# Editing a minibinder against ribosomal protein bS6

The target was the bacterial small ribosomal subunit protein bS6.

Target sequence: MALFEHVLLLKQDLSSTDLSSELKNHEDTLKELHGNVVYKESWGLRNLAYPIKENKKAFYEFMNIEMPQENISQLNSKLNLNENVIRYLSIKVKSFGETPTLMNREKE

Starting minibinder: QTLLKRYMKKVEKSPNPFADKEIYGKITEKDLEEIVKEAAEAGFEVQNAKEPAQAPLILLILYRRGFLNQ

A model of the two together, with the target as the first chain:
Amino acid sequence: MALFEHVLLLKQDLSSTDLSSELKNHEDTLKELHGNVVYKESWGLRNLAYPIKENKKAFYEFMNIEMPQENISQLNSKLNLNENVIRYLSIKVKSFGETPTLMNREKE
Amino acid sequence: QTLLKRYMKKVEKSPNPFADKEIYGKITEKDLEEIVKEAAEAGFEVQNAKEPAQAPLILLILYRRGFLNQ
């Protein structure tokens, strides 16, 4: 098992129901790839420095995930096919950072 | 001081680190490569980053964990 800090950017026009369904689908995909979500944090709908796939804003969804490193390419392939995910990134880490993140503390 | 630390300091001072064009509009493909290398040396292995447009996510993930305070 490897540890990743993971962010999804999703299309600005998703309803709250659609957003929840996309996150559930993502978690189910991780389970199929023998991983799981350890922690989730929404950063909200944020302006982008420049448009991504015609979106000027995106929903930012941060996750701490565990999964076999050899499966990261399959996760990425599924995300590349998902029209509602406009960008994503994963960073393999030795340990997860402090939660809640600085993004959530800034909101407070 | 590394290029990564220079960008992280800019992100820390930014009034809006999600959309700061002055930071993110200047990141080149070569800068991305250096940022990825420097992050890996610090124990943060970025997965499949090939475009400068992915740099904001790298910097945001590192910013949210308090990279400069470690």

Every structure and binding verdict here came from computation, and none from an experiment.

## Mutant 1: G43A and L57V

The interaction made by the G43A/L57V mutant was predicted to lose a great deal of strength against the current lead, the starting design. Binder Leu57, in helix 4, had nestled against the target's Leu9, Arg87, Tyr88 and Leu89, while loop residue Gly43 had only grazed the target's Lys92 to Lys94. The mutant could not be placed reliably, so its contacts were unknown. Valine may have been too short, or the loop may have needed glycine's flexibility.

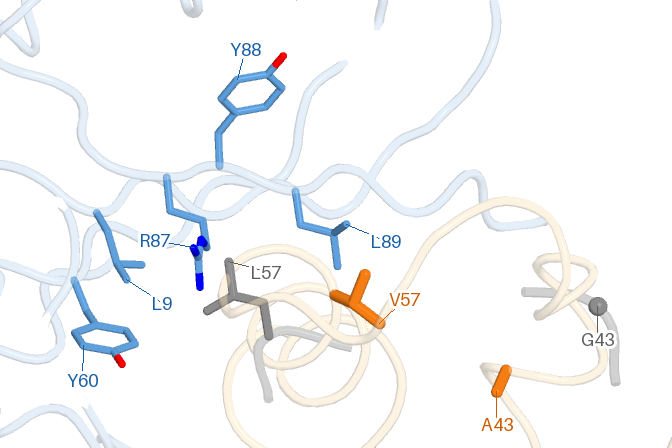
L57V and G43A overlaid on the earlier design's pose near target Leu9, Arg87 and Leu89, with old side chains gray, new ones orange and target residues blue. Here and below, any dashes link polar atoms that lie close in one sampled model; only those that persist from model to model count as bonds in the text.

## Mutant 2: F18Q and G66A

With F18Q and G66A, predicted binding deteriorated sharply versus the current lead. The binder's Phe18, on a loop, had rested against target Trp43, Arg46, Tyr60 and Met103. Glutamine kept only Arg46 of these, though its backbone hydrogen-bonded to target Ala49. Binder Gly66 had been marginal, and alanine there made no lasting contact. Taking a ring out of a largely hydrophobic patch was the likelier cause.

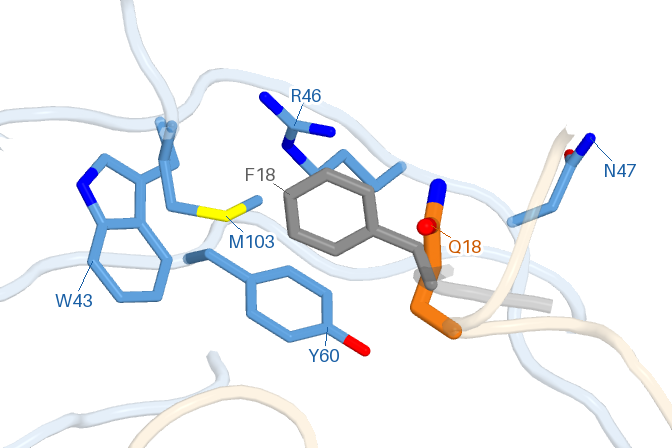
F18Q beside target Trp43, Arg46, Tyr60 and Met103.

## Mutant 3: F44A and I58V

The F44A/I58V mutant was predicted to bind less tightly than the current lead. Binder loop residue Phe44 had leaned on target Val93, which alanine hardly reached. In helix 4, Val58 still met target Leu89, as isoleucine had. Both edits removed hydrophobic bulk, and contacts gained elsewhere with target Tyr50 and Tyr60 apparently did not compensate.

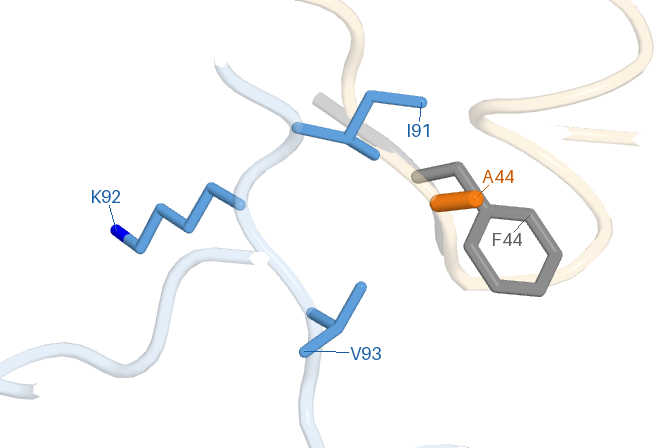
F44A next to target Ile91, Lys92 and Val93.

## Mutant 4: L59F and R64K

With L59F and R64K, affinity was expected to increase over the current lead. Both sat in binder helix 4. Position 59 had no persistent target contact before or after, and Lys64 reproduced arginine's contacts, including the salt bridge to target Glu5 and packing on Trp43 and Phe62.

The edited sites therefore did not explain the gain. Elsewhere, binder Phe44, Val46 and Leu60 picked up target Ile91, Leu89 and Tyr60 respectively, suggesting a snugger fit. Both edits were carried forward.

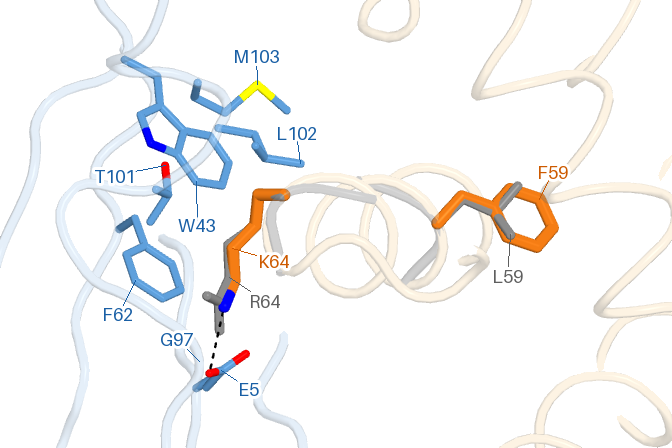
R64K and L59F, with target Glu5, Trp43, Phe62 and Met103.

## Mutant 5: G25V and I61Y

Against the target, the G25V/I61Y mutant performed worse than the current lead in the prediction. Binder Gly25, in helix 2, had made a backbone hydrogen bond to target Tyr50, which vanished with valine. In helix 4, Ile61 had covered target Glu5, Val7 and Ile91; tyrosine traded Val7 for Leu89 and hydrogen-bonded to Glu5. Either edit could have been responsible, although valine is an awkward replacement wherever glycine allows a close approach.

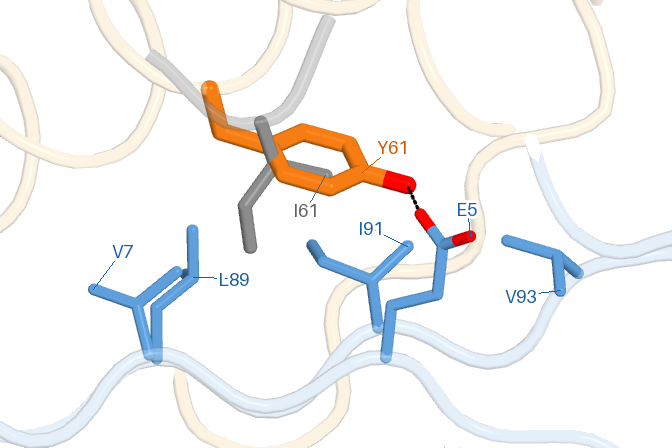
I61Y among target Glu5, Val7, Leu89 and Ile91.

## Mutant 6: Q47E and Y63L

Q47E with Y63L yielded a binder predicted to grip just as firmly as the current lead. At binder loop position 47, glutamate lost glutamine's hydrogen bond to target Gln69 but kept the packing on Phe4 and Ser90 and the backbone pairing with Ser90. In helix 4, Leu63 touched target Met103 as tyrosine had. The Gln69 bond seemed dispensable, and the current lead stayed.

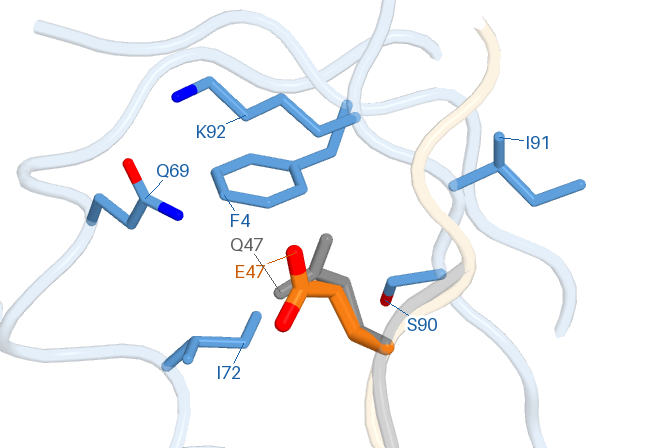
Q47E near target Phe4, Gln69 and Ser90.

## Mutant 7: P56Q

The P56Q mutant's modelled interaction gained strength over the current lead. Pro56, in binder helix 4, had made no stable contact, whereas glutamine hydrogen-bonded to target Tyr60. Binder Asn48 also began to touch target Tyr88 and Leu89, bonding to the Tyr88 backbone. Glutamine probably helped by giving the tyrosine a polar partner, and replacing a rigid proline may have let neighbouring residues settle. This edit was carried forward.

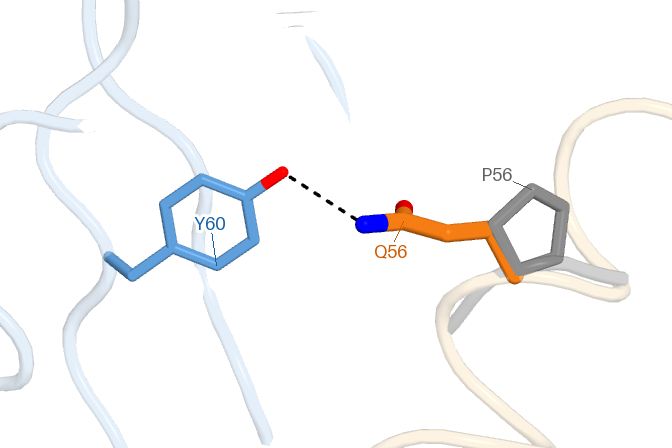
P56Q and target Tyr60.

## Mutant 8: L57R and I61E

With L57R and I61E, computed binding deteriorated badly versus the current lead. Binder Leu57 and Ile61 had together covered the target's hydrophobic strand residues Val7, Leu9, Leu89 and Ile91. The replacements still reached these, but Arg57 lay near target Arg87, and Glu61 near target Glu5. Putting charges on a greasy surface, each beside a like charge, plausibly explained the large drop.

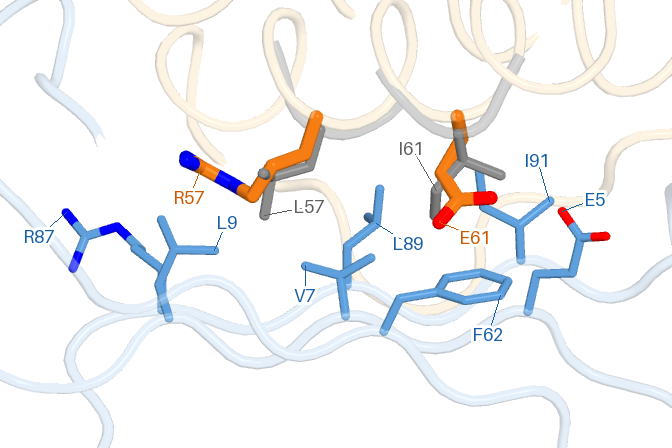
L57R and I61E facing target Glu5, Val7, Leu9, Arg87 and Ile91.

## Mutant 9: Y24F and A53S

The Y24F/A53S mutant was predicted to bind less tightly than the current lead. In binder helix 2, Phe24 settled on target Ala49 and Tyr50, which tyrosine had only brushed. In helix 4, Ser53 turned alanine's faint contact with target Arg87 into hydrogen bonding and also touched Tyr50. These gains did not account for the result, but binder Asn48 lost its hold on target Tyr88 and Leu89, which may have mattered more.

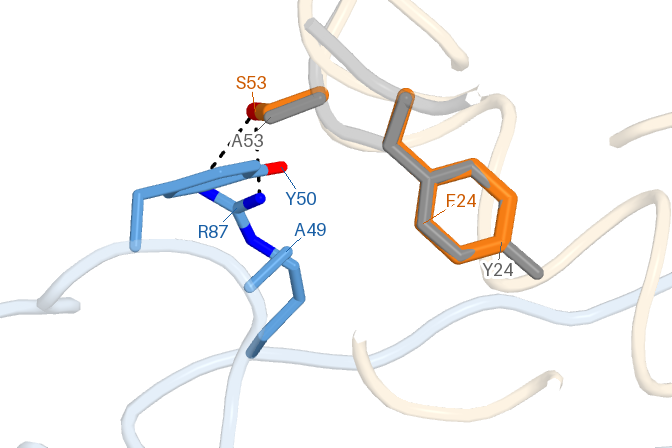
Y24F and A53S with target Ala49, Tyr50 and Arg87.

## Mutant 10: Q54R and L57Q

With Q54R and L57Q, affinity was expected to decrease from that of the current lead. In binder helix 4, Arg54 preserved glutamine's hydrogen bond to the target Tyr88 backbone but brought a positive charge close to target Arg87. Gln57 kept most of leucine's contacts and hydrogen-bonded to that arginine, while losing Tyr88. Repulsion, a polar amide on hydrophobic surface, or both could have been the cost.

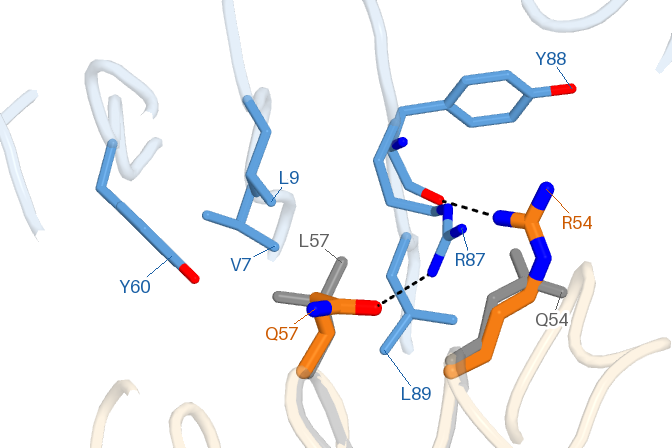
L57Q and Q54R against target Val7, Leu9, Arg87, Tyr88 and Leu89.

## Mutant 11: L60I and I61Y

In the prediction, the L60I/I61Y mutant performed on par with the current lead, which was retained. Binder Ile60, in helix 4, stayed on target Tyr60 and exchanged Met103 for Trp43. Tyr61 kept isoleucine's partners on the target, added Phe62 and Leu89, and hydrogen-bonded to Glu5. Tyrosine could thus be accommodated here, hinting that G25V had been the problem in mutant 5, though the accompanying sequence differed.

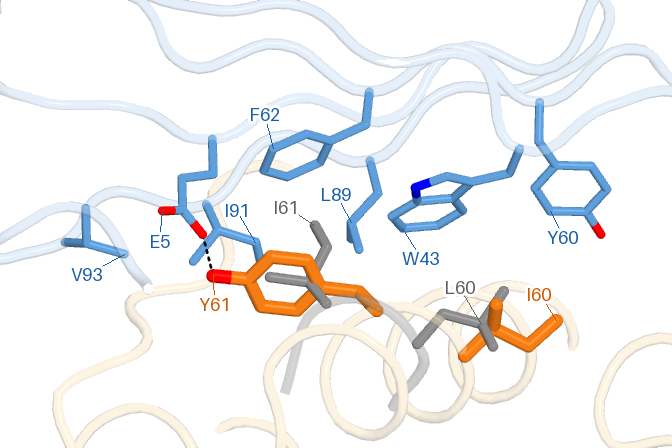
I61Y and L60I with target Glu5, Trp43, Tyr60, Phe62 and Leu89.

## Mutant 12: Q47R and R65N

Q47R with R65N yielded a binder modelled to grip as firmly as the current lead, so neither edit was kept. Binder Arg47 lost the bond to target Gln69, held on to Phe4 and Ser90, and extended to Ile72 and Lys92. At the end of helix 4, Asn65 replaced arginine's salt bridge to target Glu5 with a hydrogen bond and let go of Ser95 and Gly97. Gains at one site may have offset losses at the other.

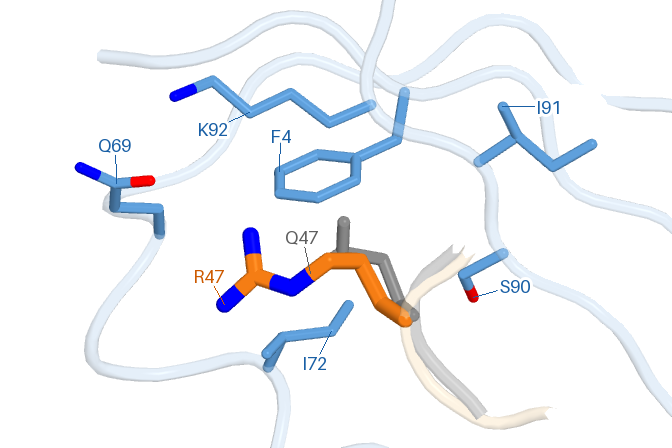
Q47R alongside target Phe4, Ile72, Ser90 and Lys92.

## Mutant 13: Q54F and G66W

The predicted interaction of the Q54F/G66W mutant lost strength against the current lead. Binder Phe54 still lay against target Arg87, but without glutamine's amide it no longer bonded to the Tyr88 backbone. Binder Trp66 found no regular partner, where glycine had skimmed target Leu102. The missing hydrogen bond was a reasonable suspect, though the added bulk at position 66 could not be excluded.

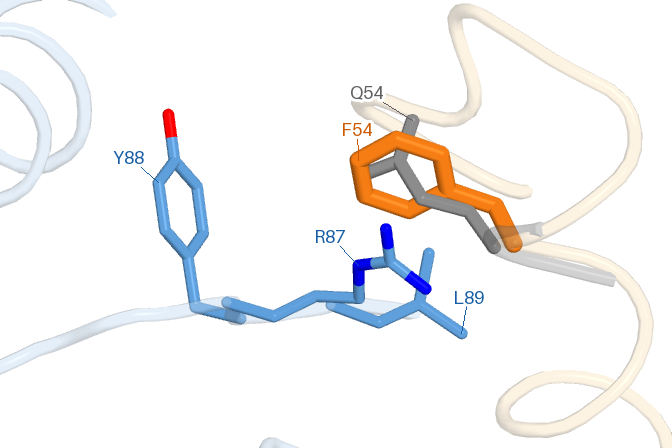
Q54F by target Arg87, Tyr88 and Leu89.

## Mutant 14: Y24H and R65H

With Y24H and R65H, predicted binding deteriorated versus the current lead. Binder His24 sat on target Ala49, which tyrosine had scarcely reached. His65 hydrogen-bonded to target Glu5 but lacked arginine's salt bridge and its bond to the Ser95 backbone. Mutant 12 had absorbed similar losses, so these were an incomplete explanation. As in mutant 9, which also replaced Tyr24, binder Asn48 came away from target Tyr88 and Leu89.

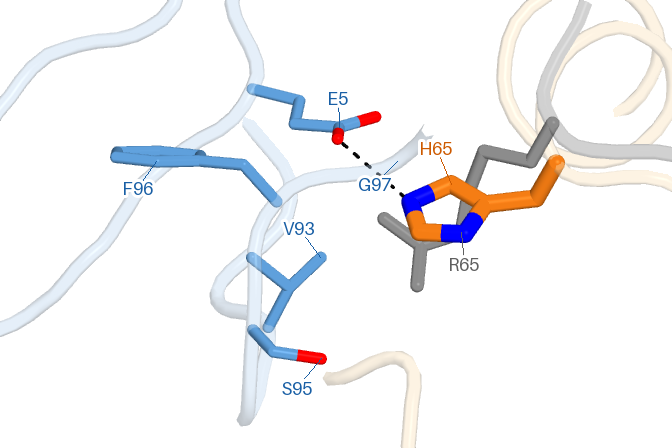
R65H near target Glu5, Ser95 and Gly97.

## Mutant 15: Y63L and K64R

The Y63L/K64R mutant was predicted to bind more tightly than the current lead. Binder Leu63 had less contact with target Met103 than tyrosine had. Lys64 had formed a salt bridge with target Glu5; the restored arginine paired with Glu41 instead, stayed on Phe62 and Met103, and reached Pro100. Binder Glu51 also gained a salt bridge to target Arg87.

Binder Arg65 already engaged target Glu5, so giving each positive charge its own acid may have helped. Arginine alone could not take the credit, since it had paired with Glu5 in the starting design and Y63L came with it here. Both edits were carried forward.

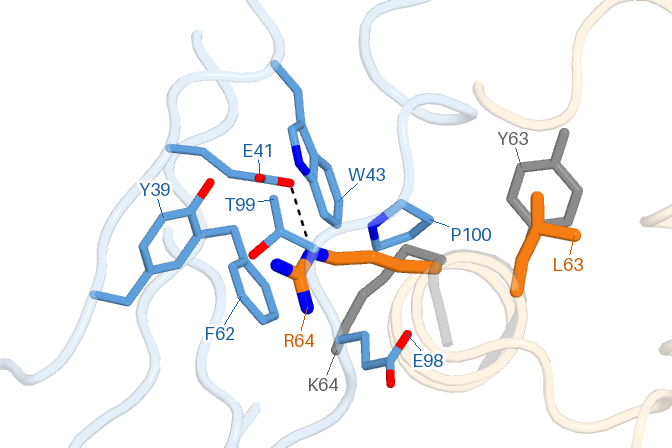
K64R and Y63L with target Glu41, Trp43, Phe62 and Pro100.

## Mutant 16: E45L

With E45L, affinity was expected to stay level with the current lead. Like glutamate, leucine at this binder loop position lay against target Lys92 and hydrogen-bonded to it backbone to backbone. That bond does not require a particular side chain, which probably explained the tolerance. The edit was not adopted.

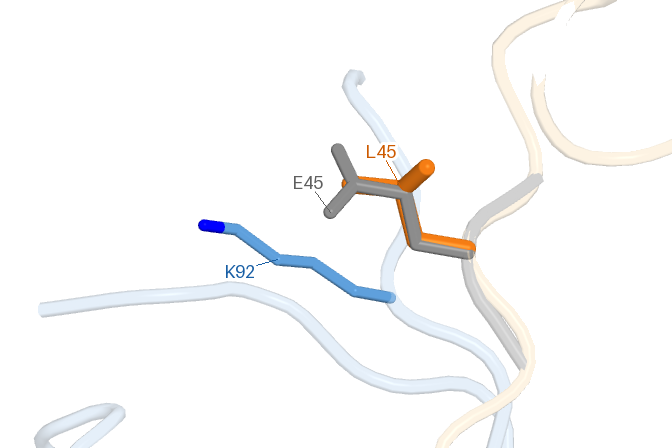
E45L beside target Lys92.

## Mutant 17: F18Y

Against the target, F18Y was computed to perform on par with the current lead, which stayed in place. Binder Tyr18 kept the ring contacts with target Trp43, Arg46 and Tyr60, and swapped packing on Met103 for a hydrogen bond to its backbone. The ring appeared to be what counted, with the hydroxyl bringing no net benefit.

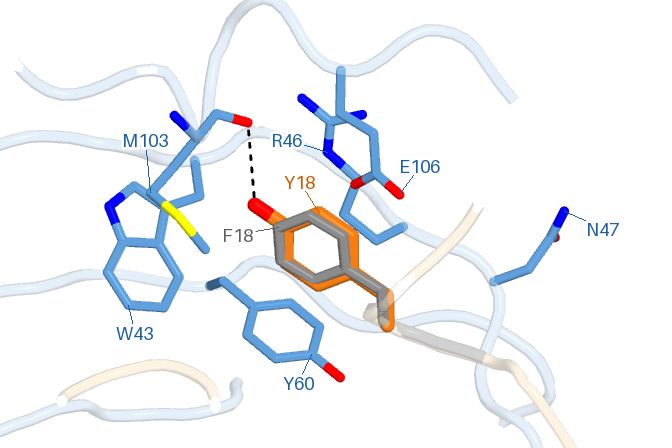
F18Y among target Trp43, Arg46, Tyr60 and Met103.

## Mutant 18: F18V and Q56Y

F18V with Q56Y yielded a binder predicted to grip far less firmly than the current lead. Binder Val18 lost all of phenylalanine's packing and made only a backbone bond with target Ala49. Binder Tyr56 leaned on target Tyr60 without glutamine's hydrogen bond. Both edits may have hurt, but alongside mutants 2 and 17, the result suggested that position 18 needed an aromatic ring.

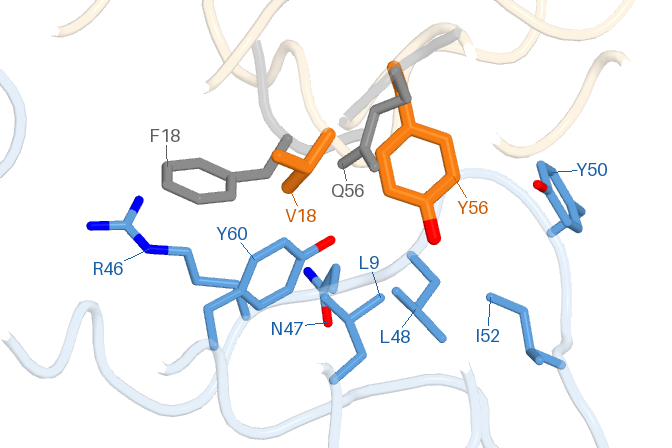
F18V and Q56Y near target Arg46, Leu48, Tyr50 and Tyr60.

## Mutant 19: Q47W

The Q47W mutant's modelled interaction lost strength against the current lead. Binder Trp47 touched target Phe4, Gln69 and Ile72 and kept the backbone pairing with Ser90, but lost the packing on Ser90 and the hydrogen bond to Gln69. Glutamate and arginine had also given up that bond in mutants that held level, so a poor fit of the rigid indole was the likelier reason.

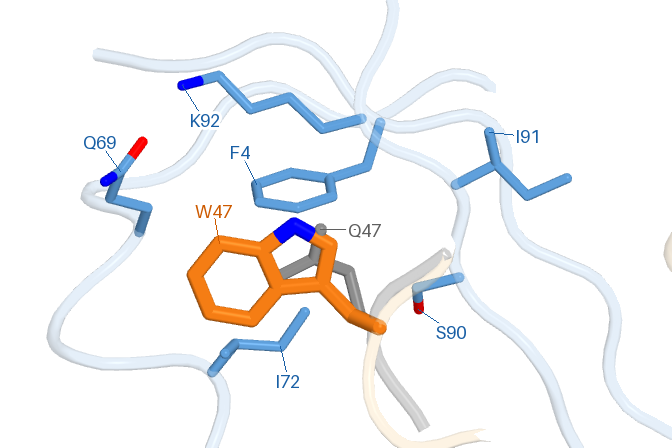
Q47W with target Phe4, Gln69, Ile72 and Ser90.

## The best design and what bS6 wants

Mutant 15 was the best overall, with a confidently modelled interface and far better predicted binding than the start. Its net edits were P56Q, L59F and Y63L, position 64 having returned to arginine.

Final minibinder: QTLLKRYMKKVEKSPNPFADKEIYGKITEKDLEEIVKEAAEAGFEVQNAKEPAQAQLIFLILLRRGFLNQ

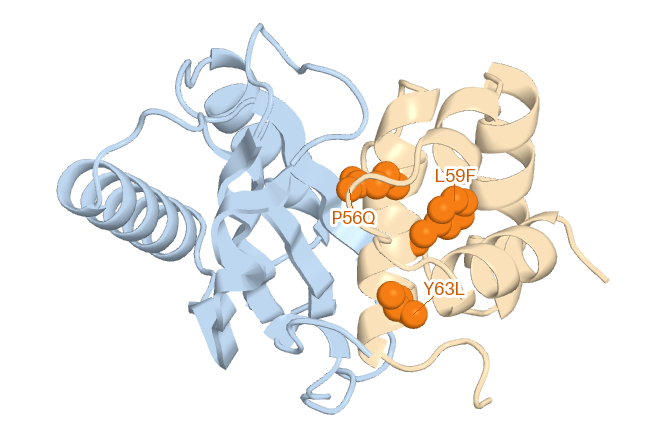
The whole final complex, with the target pale blue, the binder pale orange and side chains differing from the start as orange spheres.

The predictions favored a hydrophobic centre on binder helix 4, with Leu57 and Ile61 covering target Val7, Leu9, Leu89 and Ile91; tyrosine could also fit at 61. They favored phenylalanine or tyrosine at binder position 18, against target Trp43, Arg46 and Tyr60. The binder's loop from 44 to 47 did well with a large hydrophobe at 44, backbone bonds to target Ser90 and Lys92, and a flexible side chain at 47.

Around that centre, they favored binder Gln56 bonding to target Tyr60, the only improvement traced to a single edit. The best design also had Gln54 on the target Tyr88 backbone, and Arg64 and Arg65 paired with target Glu41 and Glu5 respectively.

The predictions argued against tryptophan at binder position 47. From paired edits, and so with less certainty, they also argued against losing the ring at 18, shrinking the hydrophobes at 44 or 57, making 57 polar, replacing Tyr24, and placing like charges beside target Arg87 or Glu5.